A minibinder on the surface of MutT

The surface this binder covered was a patchwork of strands and loops, with exposed tryptophans and tyrosines among histidines, lysines and arginines. It belonged to MutT, a NUDIX-family 8-oxo-dGTP pyrophosphatase from Hyphomicrobiales. All structures and outcomes here were computed, with binding judged from predicted interfaces and never measured.

Target sequence: MKDDSISSLIGQTEHPPFSAHGFRDLAQWALSHHLDQEGVSHAHHQTPVKDLAWHDGEVLHLKDAAVLIPVIDRGSEASVMLTQRTNHLPSHAGQVAFPGGKVDERDGTAEMAALRETDEETGLTSDFIDVFGQLRPYISSTGYRIFPVLSVVKPGFELKPNPGEVADIFEVPLRFLMDPSNHLRKTAEWRGKTRGYFAMPYGEHYIWGVTAGILRNLYETVYQS

Starting binder sequence: MWPEDFDSEEFFEEYIFMSVMNEKHLFAHKNGKPTPKEEEEIQEVLQELEKEYEEWKKRKKEQ

The two are predicted to dock like this:
Amino acid sequence: MKDDSISSLIGQTEHPPFSAHGFRDLAQWALSHHLDQEGVSHAHHQTPVKDLAWHDGEVLHLKDAAVLIPVIDRGSEASVMLTQRTNHLPSHAGQVAFPGGKVDERDGTAEMAALRETDEETGLTSDFIDVFGQLRPYISSTGYRIFPVLSVVKPGFELKPNPGEVADIFEVPLRFLMDPSNHLRKTAEWRGKTRGYFAMPYGEHYIWGVTAGILRNLYETVYQS
Amino acid sequence: MWPEDFDSEEFFEEYIFMSVMNEKHLFAHKNGKPTPKEEEEIQEVLQELEKEYEEWKKRKKEQ
């Protein structure tokens, strides 16, 4: 008999905390806790107007996008799948991103957009993906409202990378991404403006900007006590 | 992220910033510092983005 139900209810998990199952348990606890504290936020989630600025006769238009946060079951130490994007500019193709893209009218939901884009870009089909929640939307400085879709991915899938969309597909340990000592706070000055951003260098990959920002939010939501 | 639908100069300028910085990070992280050829590639990316920006500004004025 498991003696773990009380631990699970207070945010502990019976699984290793950086396994896919541990991640899901901890994330579901955190989302339930946020729901209890932000019951009004759920109403706001269903009211698209709250994410738009309104000025005298002018509405700031955000483009909707969705990304999948694909936490892959690798036993006691899960990984997160990330892509290196292909770009129309030869050297621009190096941006690291979650699988995802713009929400299309045909998608109906951010969840469906994230799953569709993941399949199109990587060949990872929804048969392997268990979607279980979402983080709060991330507003990019480029005018996107990005819905981060939480998931666990079963092992045994076969990837079919789309070279028109991605240059590379790789995995990063969840533990590395959820360790705040790897979250470098950087600033850069560009044309008289100073901008702050997170960077999470891993091997040959420089995870930064929007992707690092979403990962930082994931850390703050699920693992930061 | 592709710039065709930006609604403001600020959004487009942020896209240019992110694109140029990504190129700089990629070369610096991979190689320590850009080679002269890589520096030229960064400048070519910036020039193309500036050209797209000027064209975008013209289209927004005509709307």
């Amino acid at each position: 008999m498991k003696d773990d139900s009380i631990s699970s209810l207070i945010g502990q998990t019976e699984h290793p905390p950086f396994s896919a199952h541990g991640f899901r348990d901890l994330a579901q606890w955190a989302l339930s806790h946020h729901l209890d504290q932000e019951g009004v936020s759920h109403a706001h989630h269903q009211t698209p107007v709250k994410d738009l600025a309104w000025h005298d006769g002018e509405v700031l238009h955000l483009k909707d996008a969705a990304v999948l946060i694909p936490v892959i079951d690798r036993g006691s130490e899960a990984s997160v799948m990330l892509t290196q994007r292909t770009n129309h500019l030869p050297s621009h193709a190096g941006q690291v991103a979650f699988p995802g893209g713009k929400v299309d009218e045909r998608d109906g939901t951010a969840e469906m957009a994230a799953l569709r884009e993941t399949d199109e870009e990587t060949g990872l089909t929804s048969d392997f993906i268990d979607v279980f929640g979402q983080l709060r939307p991330y507003i990019s400085s480029t005018g996107y409202r990005i819905f981060p879709v939480l998931s666990v991915v079963k092992p045994g899938f076969e990837l079919k990378p789309n070279p028109g969309e991605v240059a590379d597909i790789f995995e990063v340990p969840l533990r590395f991404l959820m360790d705040p000592s790897n979250h470098l706070r950087k600033t850069a000055e560009w044309r008289g403006k100073t901008r702050g951003y997170f960077a999470m260098p891993y091997g040959e990959h420089y995870i930064w900007g929007v992707t690092a920002g979403i990962l930082r939010n994931l850390y703050e939501t699920v693992y930061q006590s | 992220m592709w710039p065709e639908d930006f609604d403001s100069e600020e959004f487009f300028e942020e896209y240019i910033f992110m694109s140029v910085m990504n190129e700089k990070h990629l070369f610096a992280h991979k190689n320590g510092k850009p080679t002269p050829k890589e520096e030229e590639e960064i400048q070519e990316v910036l020039q193309e983005l500036e050209k797209e920006y000027e064209e975008w500004k013209k289209r927004k004025k005509e709307q």

The binder had 63 residues, with an N-terminal loop and two helices facing the target. Each variant was made from the best design so far, the working design, and compared with it. Edits always refer to the binder.

H25W, in the first helix, made the modelled interaction weaker. The binder's His25 had hydrogen-bonded to the target's Tyr197 while resting against that ring, Tyr206 and Trp208. With tryptophan, no reliable pose emerged, perhaps because the double ring was too large for this aromatic cluster.

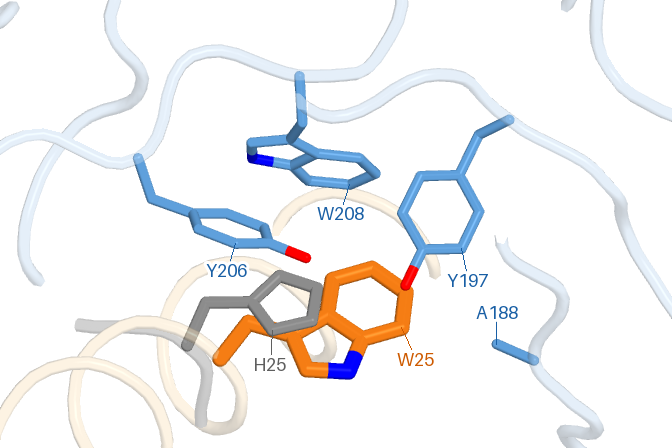
H25W beside the target's Ala188, Tyr197, Tyr206 and Trp208, with the old side chain gray, the new one orange and target residues blue. Dashes in these pictures mark polar contacts in a single prediction; the text goes by what most predictions agree on, which may be fewer bonds.

H25Y+E50D gave a predicted loss, and the binder's placement became uncertain. Tyrosine again put a larger ring at position 25, while aspartate shortened the second-helix side chain that had formed a salt bridge with the target's Arg191. Either crowding or lost reach could have been responsible.

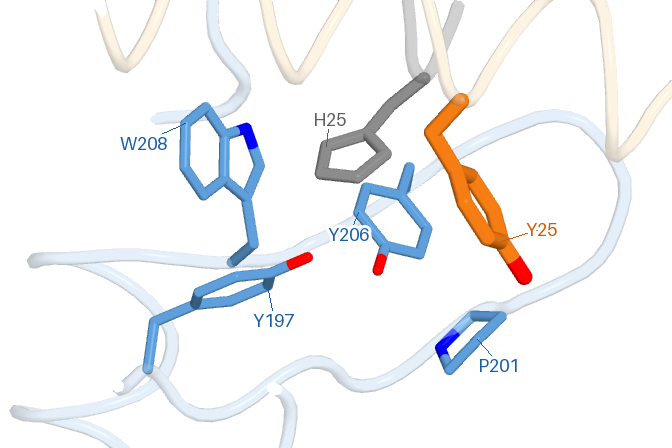
H25Y with the target's Tyr197, Pro201, Tyr206 and Trp208.

V20E+L46D was predicted to diminish binding sharply. The binder's Val20 and Leu46, one from each helix, had both leaned on the target's Trp190. Their replacements could not be placed with confidence. Two carboxylates probably made poor partners for an indole face, since charged groups are costly to take out of water.

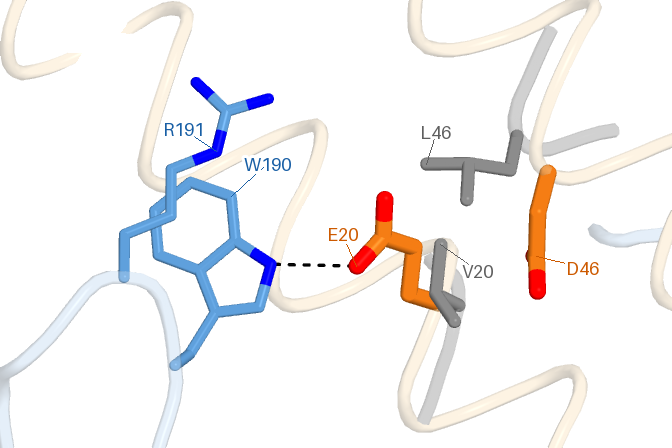
V20E+L46D near the target's Trp190 and Arg191.

N22M, in the first helix, was computed to be highly unfavorable. The binder's Asn22 had nestled against the target's Gln95 and Trp208 and hydrogen-bonded to the latter. Methionine, longer and lacking an amide, left no dependable pose. This single edit suggested that the site needed a compact polar partner.

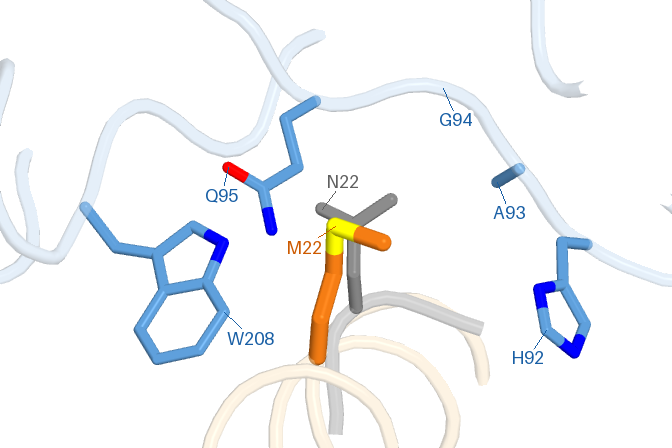
N22M among the target's His92, Ala93, Gly94, Gln95 and Trp208.

With F11Y+F17E, both in the first helix, came a large predicted loss and no convincing complex. The binder's Phe11 had touched the target's Leu60, Thr142 and Gly143, and Phe17 had lain across Ala188, Trp190 and Arg195. Trading that broad nonpolar contact for a charge seemed the harsher change, though the added hydroxyl at position 11 could also have mattered.

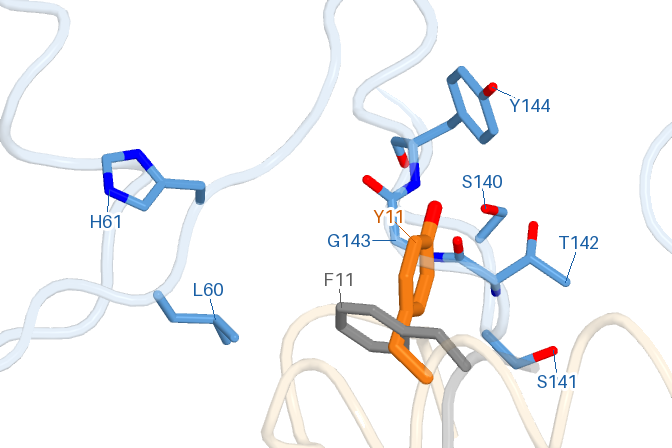
F11Y, laid onto the earlier design's pose, near the target's Leu60, Ser141, Thr142 and Gly143.

F6N was expected to reduce affinity. Phe6, in the binder's N-terminal loop, had rested on the target's Thr142. With the smaller, polar asparagine the pose was uncertain, suggesting that the ring helped hold the loop in place.

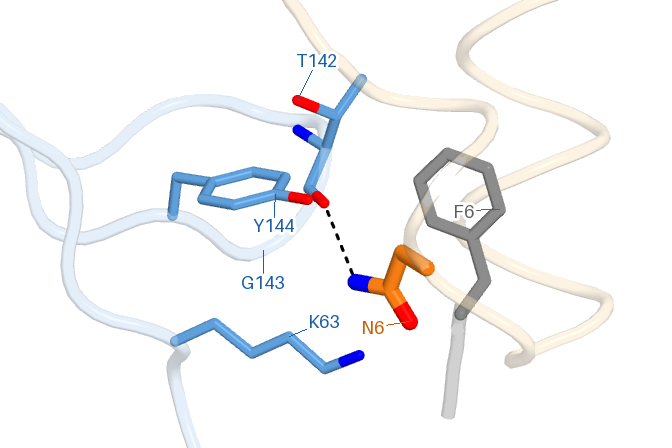
F6N with the target's Lys63, Thr142, Gly143 and Tyr144.

F6A likewise weakened the modelled interaction and gave no trustworthy pose. A methyl group presumably could not cover the target's Thr142 as the ring had, so being nonpolar was apparently not enough. The starting sequence was still the working design.

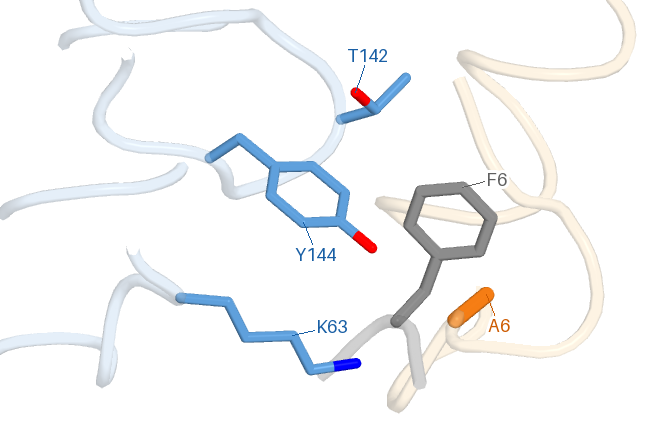
F6A near the target's Lys63, Thr142 and Tyr144.

F11Q+S19T produced a large predicted gain. The binder's Gln11 kept the contacts with the target's Thr142 and Gly143 but gave up Leu60. Further along the first helix, Ser19 had grazed the target's Gln95, and threonine also brushed Leu89 and His92. The binder's Asp5 gained a hydrogen bond to the target's Tyr144. Glutamine may have suited the polar loop better than a ring, but neither edit was tested alone. Both entered the working design.

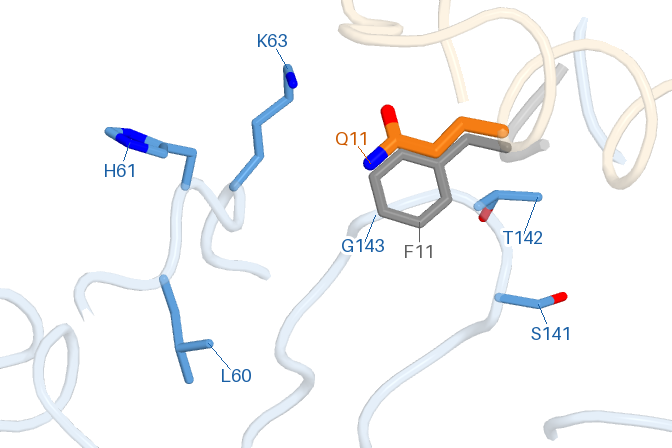
F11Q beside the target's Leu60, Ser141, Thr142 and Gly143.

D5Q+M18G made the modelled interaction much weaker, leaving the pose unresolved. The binder's Asp5 had tied its loop to the target through a salt bridge with Lys102, a hydrogen bond to Tyr144, and packing and a backbone hydrogen bond with Lys63. Glutamine removed the charge. Glycine took away Met18's contact with the target's Trp208 and may also have loosened the first helix. The two effects could not be separated.

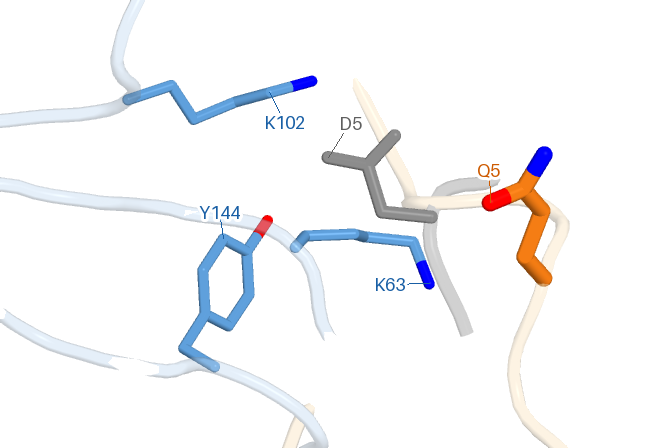
D5Q, laid onto the earlier design's pose, with the target's Lys63, Lys102 and Tyr144.

F6L+Y15K was computed to be unfavorable. The binder's Leu6 lost the ring's hold on the target's Thr142 and only skimmed Lys63. In the first helix, Tyr15 had lightly touched Thr142, whereas lysine found no lasting partner. The binder's Met1 and Gln11 came off the target's Tyr144 and Gly143, respectively, and new contacts with Thr142 and Gln95 did not compensate. This fitted a preference for phenylalanine at position 6, although the lysine may have contributed.

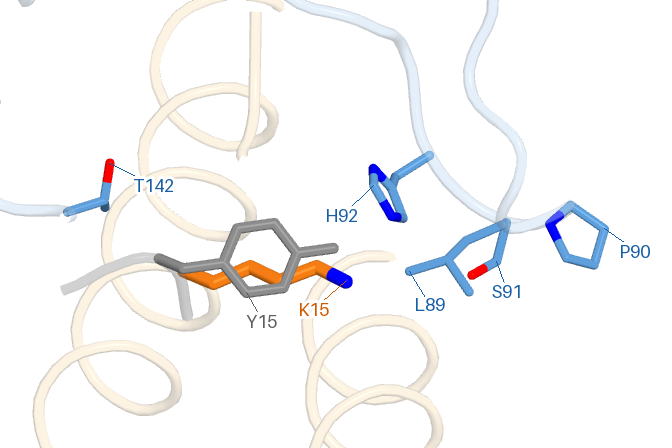
Y15K near the target's Leu89, Pro90, Ser91, His92 and Thr142.

L26F+E50F was predicted to diminish binding. The binder's Leu26, in the first helix, had hardly reached the target's Gln84 and Gly94, and phenylalanine settled onto Ala93. However, Phe50 gave up glutamate's salt bridge with the target's Arg191, and the binder's Glu14 stopped packing against Arg195. The added packing, which included the binder's Trp2 on the target's Tyr144, may have been worth less than the lost charge pair.

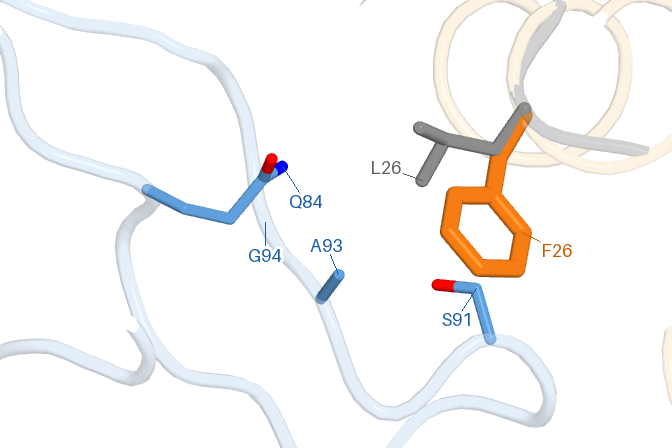
L26F with the target's Gln84, Ser91, Ala93 and Gly94.

D5P brought a predicted loss. Proline made only glancing contact with the target's Lys63 and Lys102, and the aspartate's salt bridge and hydrogen bonds disappeared. With no charge, no backbone NH and a rigid ring, it was probably unable to anchor the binder's loop beside these lysines.

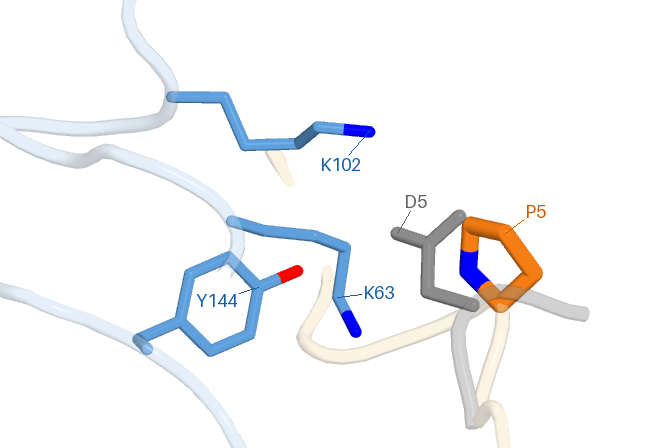
D5P beside the target's Lys63, Lys102 and Tyr144.

W2D was expected to enhance affinity. In the working design, the binder's Trp2 had only brushed the target's Lys102, and aspartate lightly touched both Lys102 and Tyr144. Such faint contacts did not explain the gain, though swapping a little-used hydrophobic ring for a negative charge near lysine may have helped. The edit was carried forward.

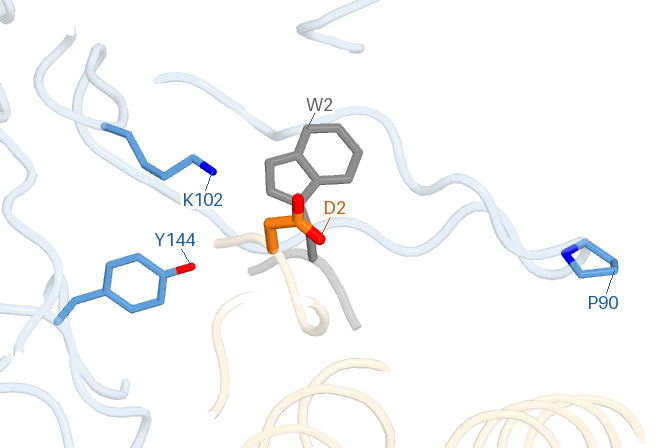
W2D near the target's Pro90, Lys102 and Tyr144.

E23Q left predicted binding about the same. The binder's Glu23, in the first helix, had hydrogen-bonded to the backbone of the target's Ala93, while glutamine merely grazed Ala93 and His92. The binder's Tyr15 gained packing and a hydrogen bond with the target's His88, possibly offsetting that loss. Glutamate stayed.

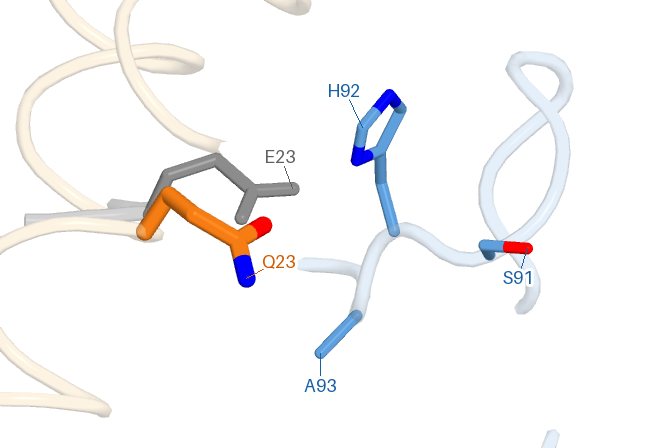
E23Q with the target's Ser91, His92 and Ala93.

L26W made no appreciable difference to the modelled interaction. The binder's leucine had skirted the target's Gln84, Ala93, Gly94 and Tyr206. Tryptophan kept only a faint touch on Gln84, and the binder's Glu23 lost its bond to Ala93. The position seemed to tolerate bulk without using it, and leucine was retained.

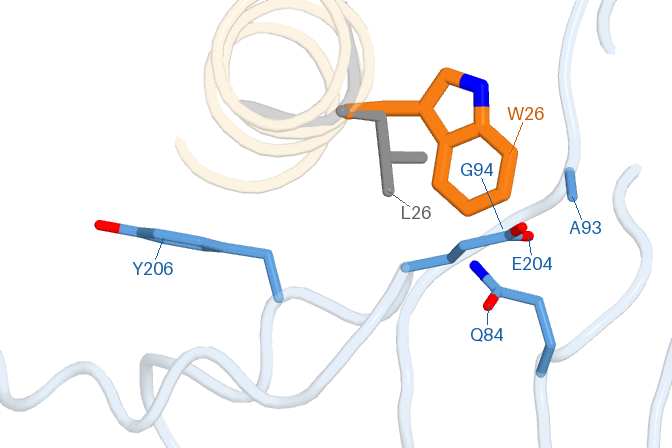
L26W near the target's Gln84, Ala93, Gly94, Glu204 and Tyr206.

H25L was predicted to boost binding. Leucine gave up the hydrogen bond to the target's Tyr197 but still packed against Tyr197, Tyr206 and Trp208. The gain came even though the binder's Glu14 lost its packing on the target's Arg195. A moderate-sized hydrophobe probably suited the three rings better than polar histidine or a larger aromatic. Leu25 joined the working design.

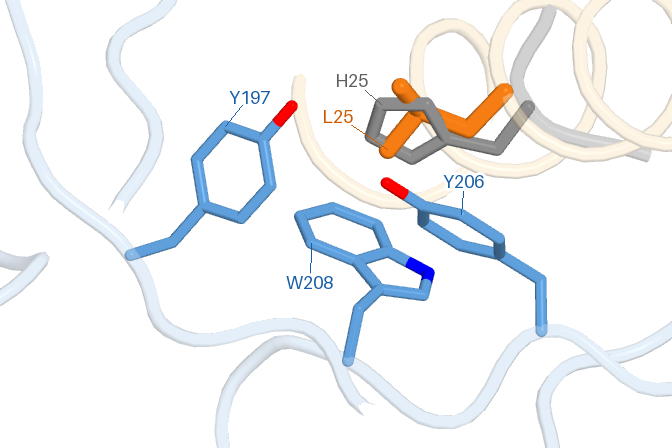
H25L against the target's Tyr197, Tyr206 and Trp208.

L25K was expected to reduce affinity greatly. Lysine restored a hydrogen bond to the target's Tyr197 and still touched Tyr206, but it lost Trp208. The binder's Glu23 also lost a hydrogen bond to the target's His92, and Leu46 left Trp190, despite new contacts from Tyr15 and Ile16. Placing a charge in the cluster probably cost more than the hydrogen bond returned, so leucine stayed.

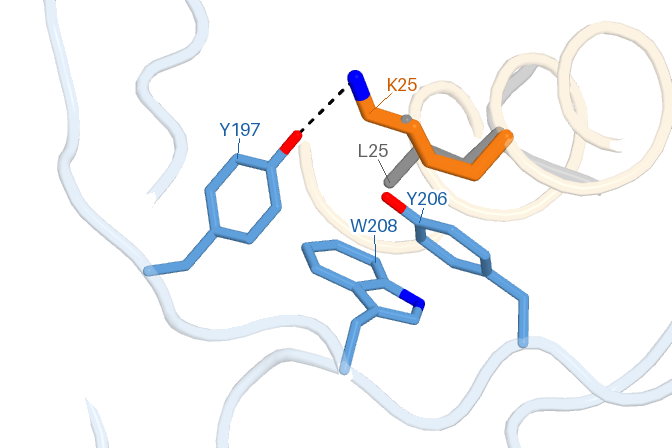
L25K against the target's Tyr197, Tyr206 and Trp208.

The best design overall carried W2D+F11Q+S19T+H25L. Its interface was modelled with confidence, and its predicted binding was far stronger than that of the start.

Final binder sequence: MDPEDFDSEEQFEEYIFMTVMNEKLLFAHKNGKPTPKEEEEIQEVLQELEKEYEEWKKRKKEQ

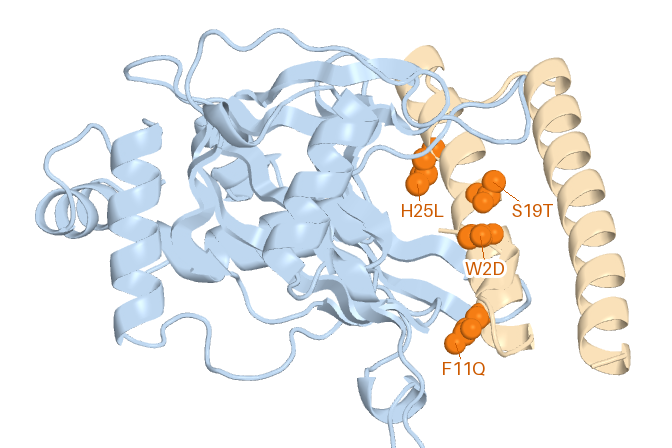
The whole final complex, with the target pale blue, the binder pale orange and the side chains that differ from the start as orange spheres.

The predictions favored nonpolar cover for the target's aromatic residues. That meant binder Leu25 against Tyr197, Tyr206 and Trp208, binder Met21 against Trp208, and binder Phe17, Val20 and Leu46 around Trp190, although those last three were only changed in paired edits. Among these hydrophobic contacts, binder Asn22 supplied a compact amide that hydrogen-bonded to the target's Trp208 and Gly94 backbone.

Around the edges, the predictions favored acidic binder residues facing the target's positive charges: Asp5 at Lys102, with Asp2 nearby, and Glu50 at Arg191. The unedited Asp7 and Glu14 likewise paired with the target's Lys63 and Arg195. Beside the target's Thr142, the preferred binder kept the ring of Phe6 and carried Gln11, which arrived together with Thr19. Binder positions 23 and 26 showed some latitude. What the predictions disfavored was a large ring or lysine at position 25, acids against the target's Trp190, methionine at position 22, a smaller side chain at position 6, and loss of the aspartate at position 5.